# Minibinder replacements against a pentapeptide repeat protein

The target was a pentapeptide repeat-containing protein from Bacteroidota, possibly a single domain of it.

Target sequence: MSEVYISEQNYSNSNFAESPLQTGEYENCTFKNCNFEYADFSGFKFNDCEFTDCNLSMANLNSTAFRDVIFKDSKMLGLAFDSCNDFGLSFKFENCLLSNSIFYKLSLRKTVFKDCVLHETDFSEADLRNAAFLNCDLSGATFDRTNLEQTDFRTAFNFAFNPDNNKMKGAKFSPSNLSGLLLHHKIIIDKNA

Starting minibinder, 63 residues: MSKVEKLVAEFREIIASDPNSDLYNFNSEDFAVKLRALAVKRAGYGNYDGREELYEAAKKELS

Modelled complex:
């Protein structure tokens, strides 16, 4: 089956929701200020690509491969990453809106989320060993049966999960956000005491 | 109950639990994003073909 291979192309200011990007393997490509809302990325392979100022919300990621991909400054609502081709999976996110995205059961070791909004994301059963949530808003994010060993939460905020349901050895927190591990007990934390 | 009926019932409970949400507006981005996320979870992880069918059926029932 023929598959298009495209390398070192720089796409900008394009509405790929109206004129779909050709299915294929993209290597060393950049996408700046592109609209991929509801795009069908099924079967795509992205190697060493960067998405900046893009709208990827509600895209179909079935069997999509991401290898050394960087997402910056992008709107990425409701993405089911659990459906992607996770062989060789490697990506990172900087200043992305990832609310309601699903990372269920993915291998996310050493993955970095920086300055992201991760409202209502699902990390259940994911492997987040040595991952980092740097200055991330984790309001409503789910960590259940998740491997959080050595995961860096020191600058994350608004998380609330039960540590007993997760692998926690070596996970890093700050004194200011440690209460996120206790809120499932419905305790009262008095900031003026 | 069918999967669609269960999903619709669960989503209505979510709407009721947050009366200030934009989830009452079935044309809103919040509606679409949150309904699909729930459909993904309820279709069963790994059921890639059933997720969209479940989402669309539930959307039709809720609209």

The site lay mostly in the target's loops, where hydrophobic M58, L77 and I102 mixed with charged K75 and D122, and extended to helical D82 and S83. The binder faced it with helix 2, helix 3 and the connecting loop.

All structures were predicted, and the binding outcomes were computed from their interfaces rather than measured. Each design made one replacement in the baseline, the best design up to that point.

## V40R

Binder V40, in helix 2, rested against target I102. V40R lowered predicted binding relative to the baseline and was dropped. Arginine reached target A80 as well as I102, but binder R36 lost target M58 and binder Y48 shifted from target S83 to N60. The long side chain may have crowded its neighbours.

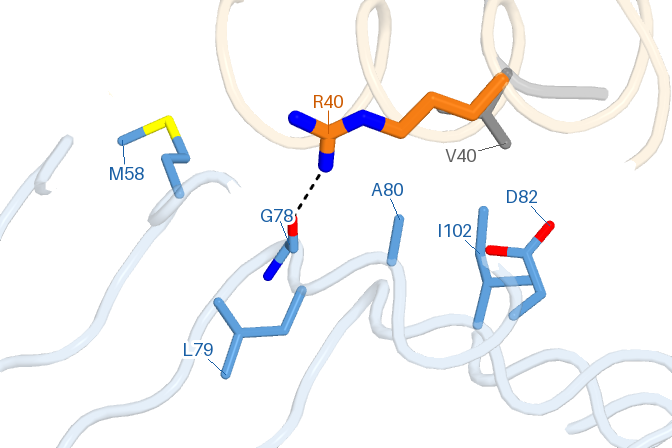
V40R near target A80 and I102, with the old side chain gray, the new one orange and target residues blue. Here and below, any dashes link polar atoms that lie close in one sampled model; only those that persist from model to model count as bonds in the text.

## Y48S

Binder Y48, in helix 3, touched target N62 and S83 and hydrogen-bonded to the D82 backbone. In the prediction, Y48S looked neither better nor worse than the baseline, so tyrosine stayed. Serine made no stable contact, suggesting that the ring contributed little overall.

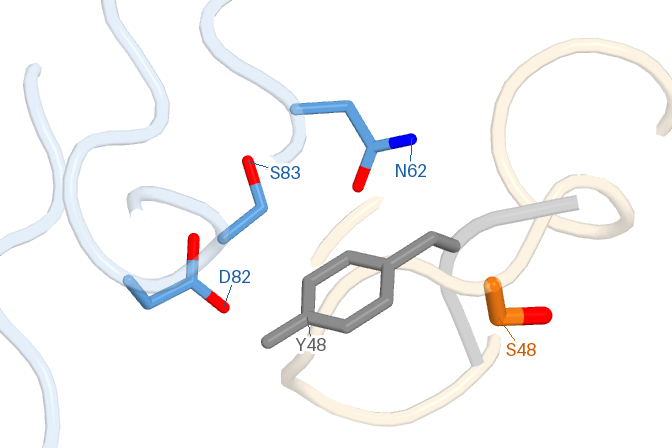
Y48S with target N62, D82 and S83.

## Y48H

Histidine next replaced the same binder tyrosine beside target N62, D82 and S83. The computed outcome was no real change in binding, and the baseline stood. Histidine touched only N62, again pointing to a tolerant position.

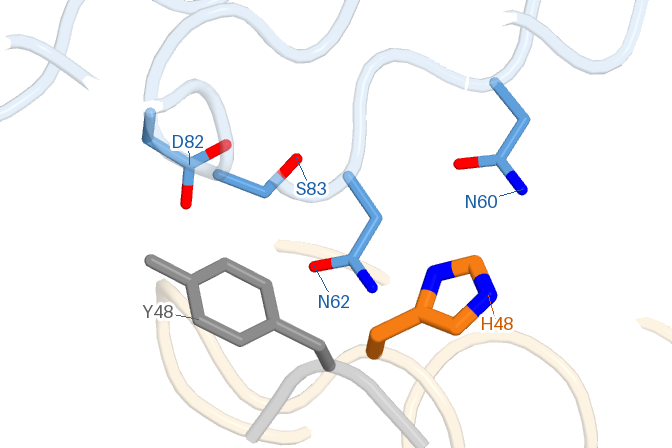
Y48H with target N60, N62, D82 and S83.

## Y45I

Y45, in the binder's connecting loop, lay against target Y104 and hydrogen-bonded to D122. With Y45I, predicted binding went down, so tyrosine remained. Isoleucine still met Y104, and binder Y48 gained target N60. The likely cost was the D122 hydrogen bond, which a hydrocarbon side chain cannot make.

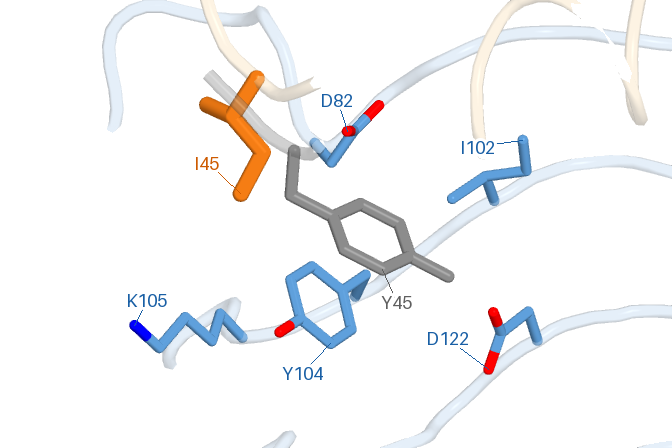
Y45I with target I102, Y104 and D122.

## R36F

Binder R36, in helix 2, leaned on target M58 and hydrogen-bonded to its backbone. The modelled R36F variant looked like a worse binder and was set aside. Phenylalanine touched target M58 and G78, and contacts shifted elsewhere, with several gained. These apparently did not make up for losing arginine's hydrogen bond or charge.

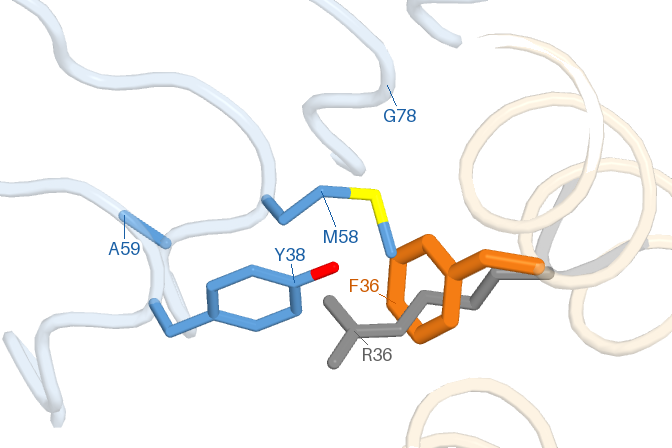
R36F with target Y38, M58 and G78.

## E29N

Binder E29, in helix 2, formed a salt bridge with target K75 and touched L77, while sitting near the like-charged E37. The outcome of E29N was a large predicted loss of binding, and glutamate stayed. Neutral asparagine only grazed E37, so the lost contacts probably mattered more than any relief from repulsion.

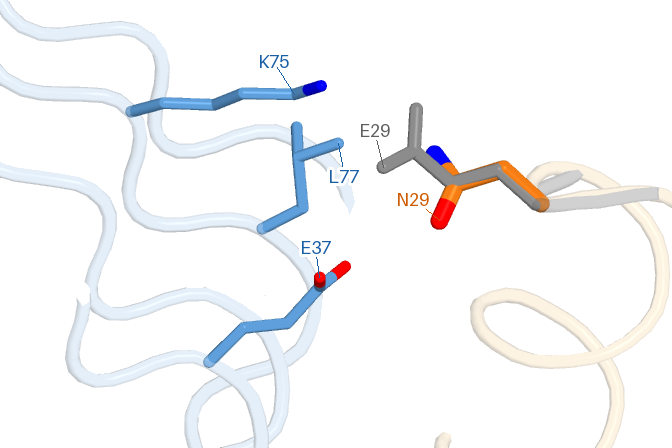
E29N with target E37, K75 and L77.

## K34A

Binder K34, in helix 2, only brushed target N100. K34A sent predicted binding far below the baseline and was discarded. The variant could not be placed on the target with confidence, and lysine's marginal contact did not explain so large a drop.

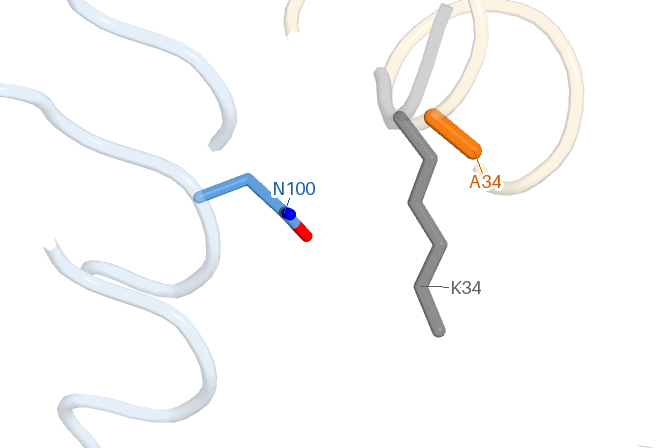
K34A with target N100.

## A37G

Binder A37, in helix 2, lightly touched target N100 and I102. A37G looked like a worse binder in the model and was not kept. Glycine retained only a faint contact with I102, and its flexibility may have destabilized the helix.

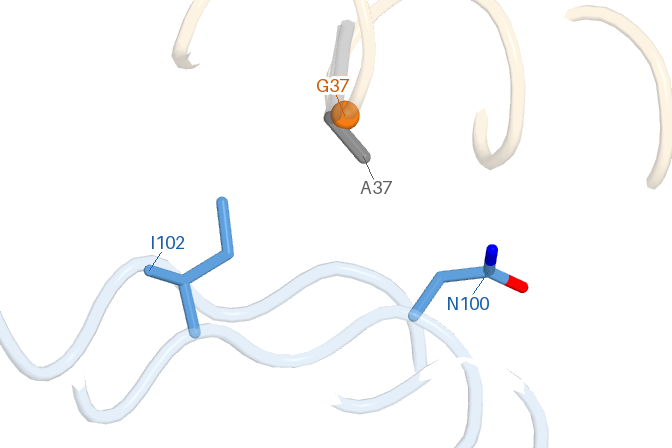
A37G with target N100 and I102.

## V33T

Binder V33, in helix 2, nestled among target M58, L77 and N100. The predicted outcome of V33T was a loss of binding, so valine remained. Threonine kept those contacts, added target G78 and hydrogen-bonded to N100, while binder Y45 gained target I102. Burying a hydroxyl beside hydrophobic residues may have cost more than the new bond returned.

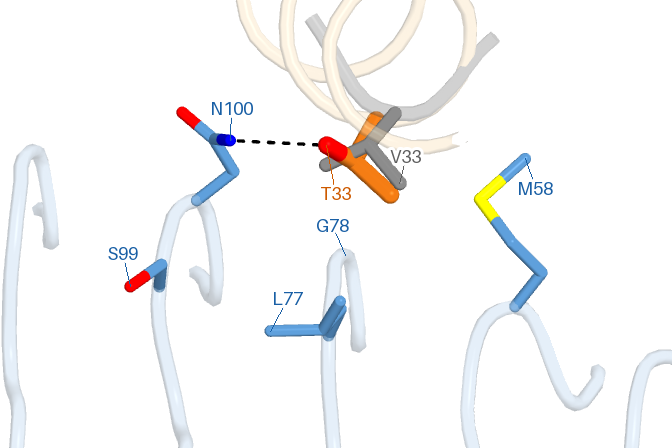
V33T with target M58, L77, G78 and N100.

## A37P

Proline replaced binder A37, which had skimmed target N100 and I102. Predicted binding fell, and the baseline stood. Both light contacts persisted and binder Y45 settled against target D122, but binder R36 lost its hydrogen bond to target M58. Like glycine, proline is a poor helix former, a plausible reason for both results.

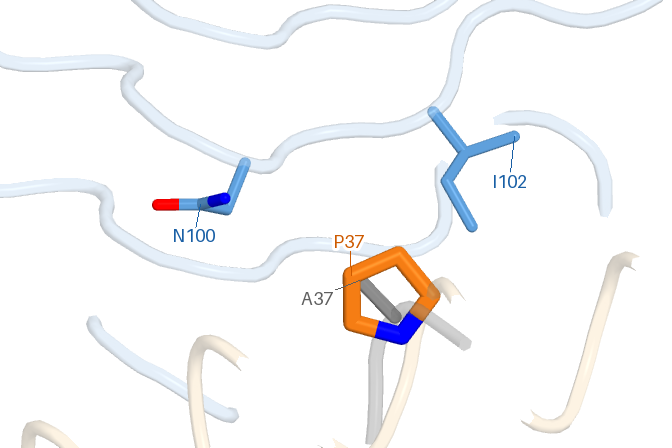
A37P with target N100 and I102.

## A32K

Binder A32, in helix 2, made marginal contact with target Y38 and M58. The modelled A32K variant looked about equal to the baseline and was not adopted. Lysine touched the same residues just as lightly, suggesting a position at the interface's edge.

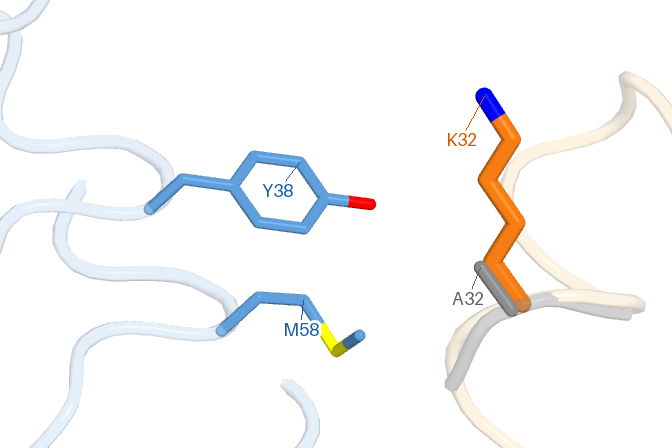
A32K with target Y38 and M58.

## E29S

Serine replaced binder E29, the partner of target K75 and L77. The computed outcome was a large loss of binding, and glutamate stayed. No reliable binding arrangement emerged. Serine, like asparagine, is shorter than glutamate and uncharged, which supported a role for the salt bridge.

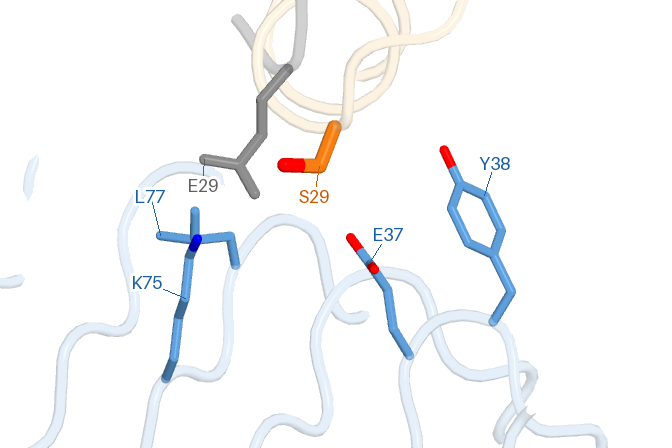
E29S with target E37, K75 and L77.

## R51Q

Binder R51, in helix 3, formed a salt bridge with target D82. R51Q raised predicted binding and became the baseline. Glutamine hydrogen-bonded to D82, as did the backbone of binder G46. Binder Y45 gained packing against target I102 and D122, although binder Y48 lost target S83. The smaller side chain may have let the loop settle closer.

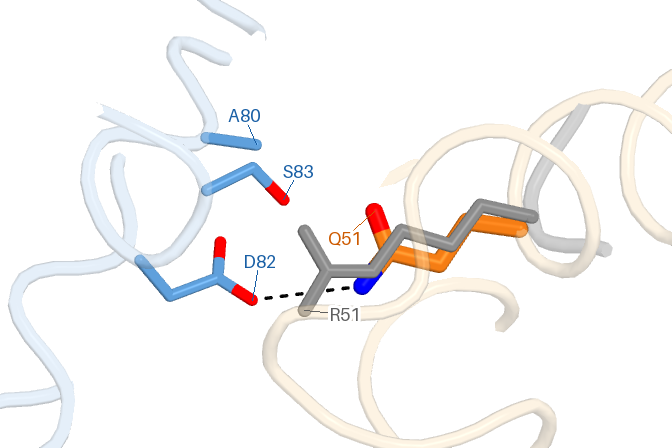
R51Q with target A80, D82 and S83.

## Y45H

In the R51Q baseline, binder Y45 touched target D82, I102, Y104 and D122, hydrogen-bonding to the last. Y45H looked like a worse binder in the prediction and was dropped. Histidine kept D82 and Y104 and hydrogen-bonded to D82, while binder Q51 lost its own bond there. The shorter side chain apparently could not reach D122.

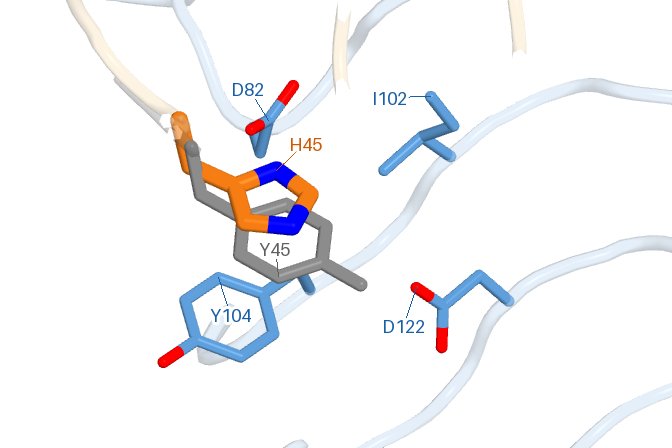
Y45H with target D82, I102, Y104 and D122.

## Y45W

Tryptophan replaced the same binder tyrosine, which spanned target D82, I102, Y104 and D122. The outcome was a large predicted loss of binding, and tyrosine stayed. Only the Y104 contact survived, and binder Q51 again lost its bond to target D82. The larger ring probably fitted poorly and offered no hydroxyl to D122.

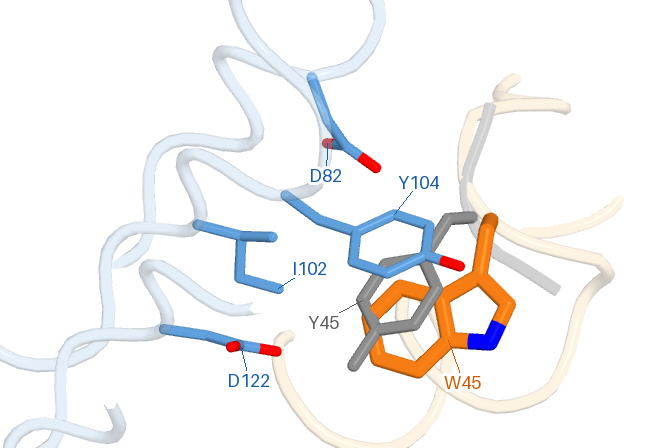
Y45W with target D82, I102, Y104 and D122.

## V40A

Alanine replaced binder V40, which sat against target I102. Predicted binding went up, and V40A joined R51Q in the baseline. Alanine scarcely reached I102, but binder Y48 regained target S83. Together with the arginine result, this suggested that less bulk here let the surrounding interface fit better.

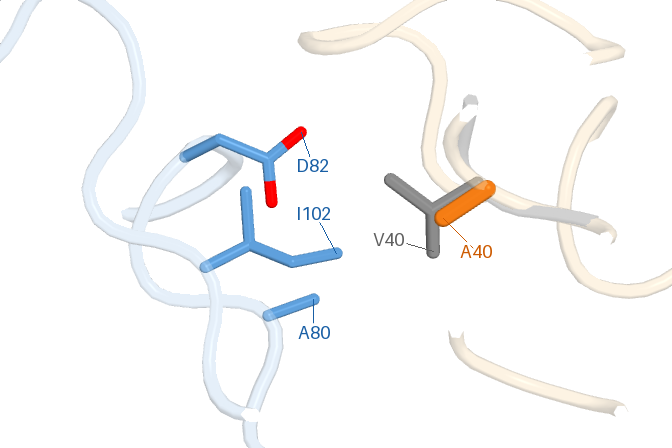
V40A with target A80, D82 and I102.

## F26Y

F26, in a binder loop, had no lasting contact with the target. The modelled F26Y variant looked like neither a better nor a worse binder and was not kept. Tyrosine made no stable contact either, so its hydroxyl was presumably too distant to matter.

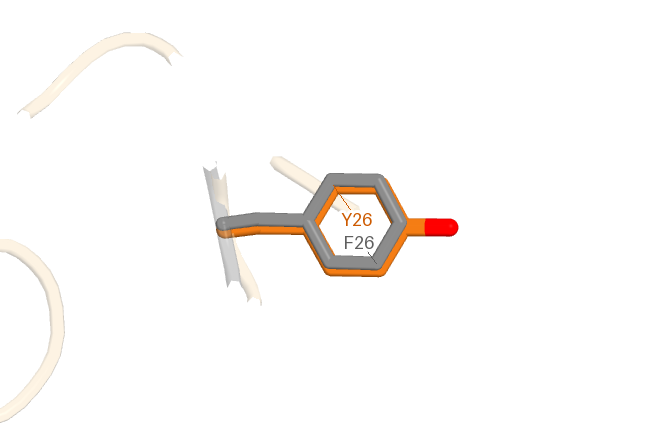
F26Y, with no target residue close enough to be drawn.

## R51Q and V40A together

The best design overall carried R51Q and V40A. It was predicted to bind far better than the start, and its interface was modelled with confidence.

Final sequence: MSKVEKLVAEFREIIASDPNSDLYNFNSEDFAVKLRALAAKRAGYGNYDGQEELYEAAKKELS

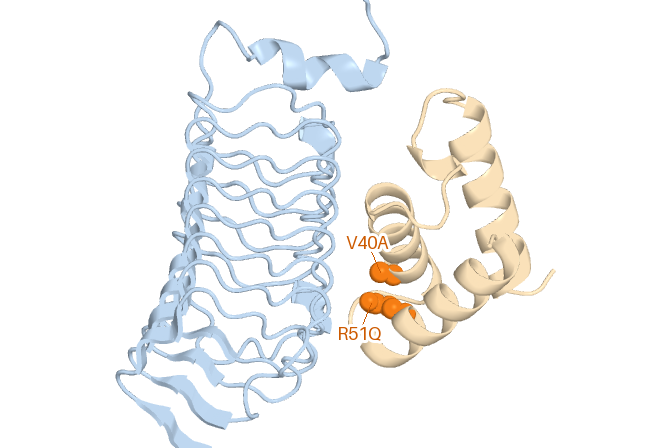
The final complex, with the target pale blue, the binder pale orange and the V40A and R51Q side chains as orange spheres.

## What the predictions favored

Along binder helix 2, the predictions favored glutamate at 29 to pair with target K75, hydrophobic valine at 33 against target M58 and L77, and arginine at 36 beside M58. They also favored lysine at 34, which formed a salt bridge with target E120 in the final model, a possible clue to its importance. Small, helix-forming alanine suited binder positions 37 and 40.

In the binder's loop, tyrosine at 45 fared best, combining ring packing with a hydrogen bond to target D122. Target D82 appeared better served by hydrogen bonds from binder Q51 and the G46 backbone than by a salt bridge. Binder positions 26, 32 and 48 tolerated the replacements tried.

The binder changes that the predictions disfavored were removing the charge at 29 or 34, a hydroxyl at 33, phenylalanine at 36, helix breakers at 37, a long charged side chain at 40, and every replacement tried at 45. Extra contacts alone were a poor guide, since both predicted gains came from smaller side chains, accompanied by new contacts from their neighbours.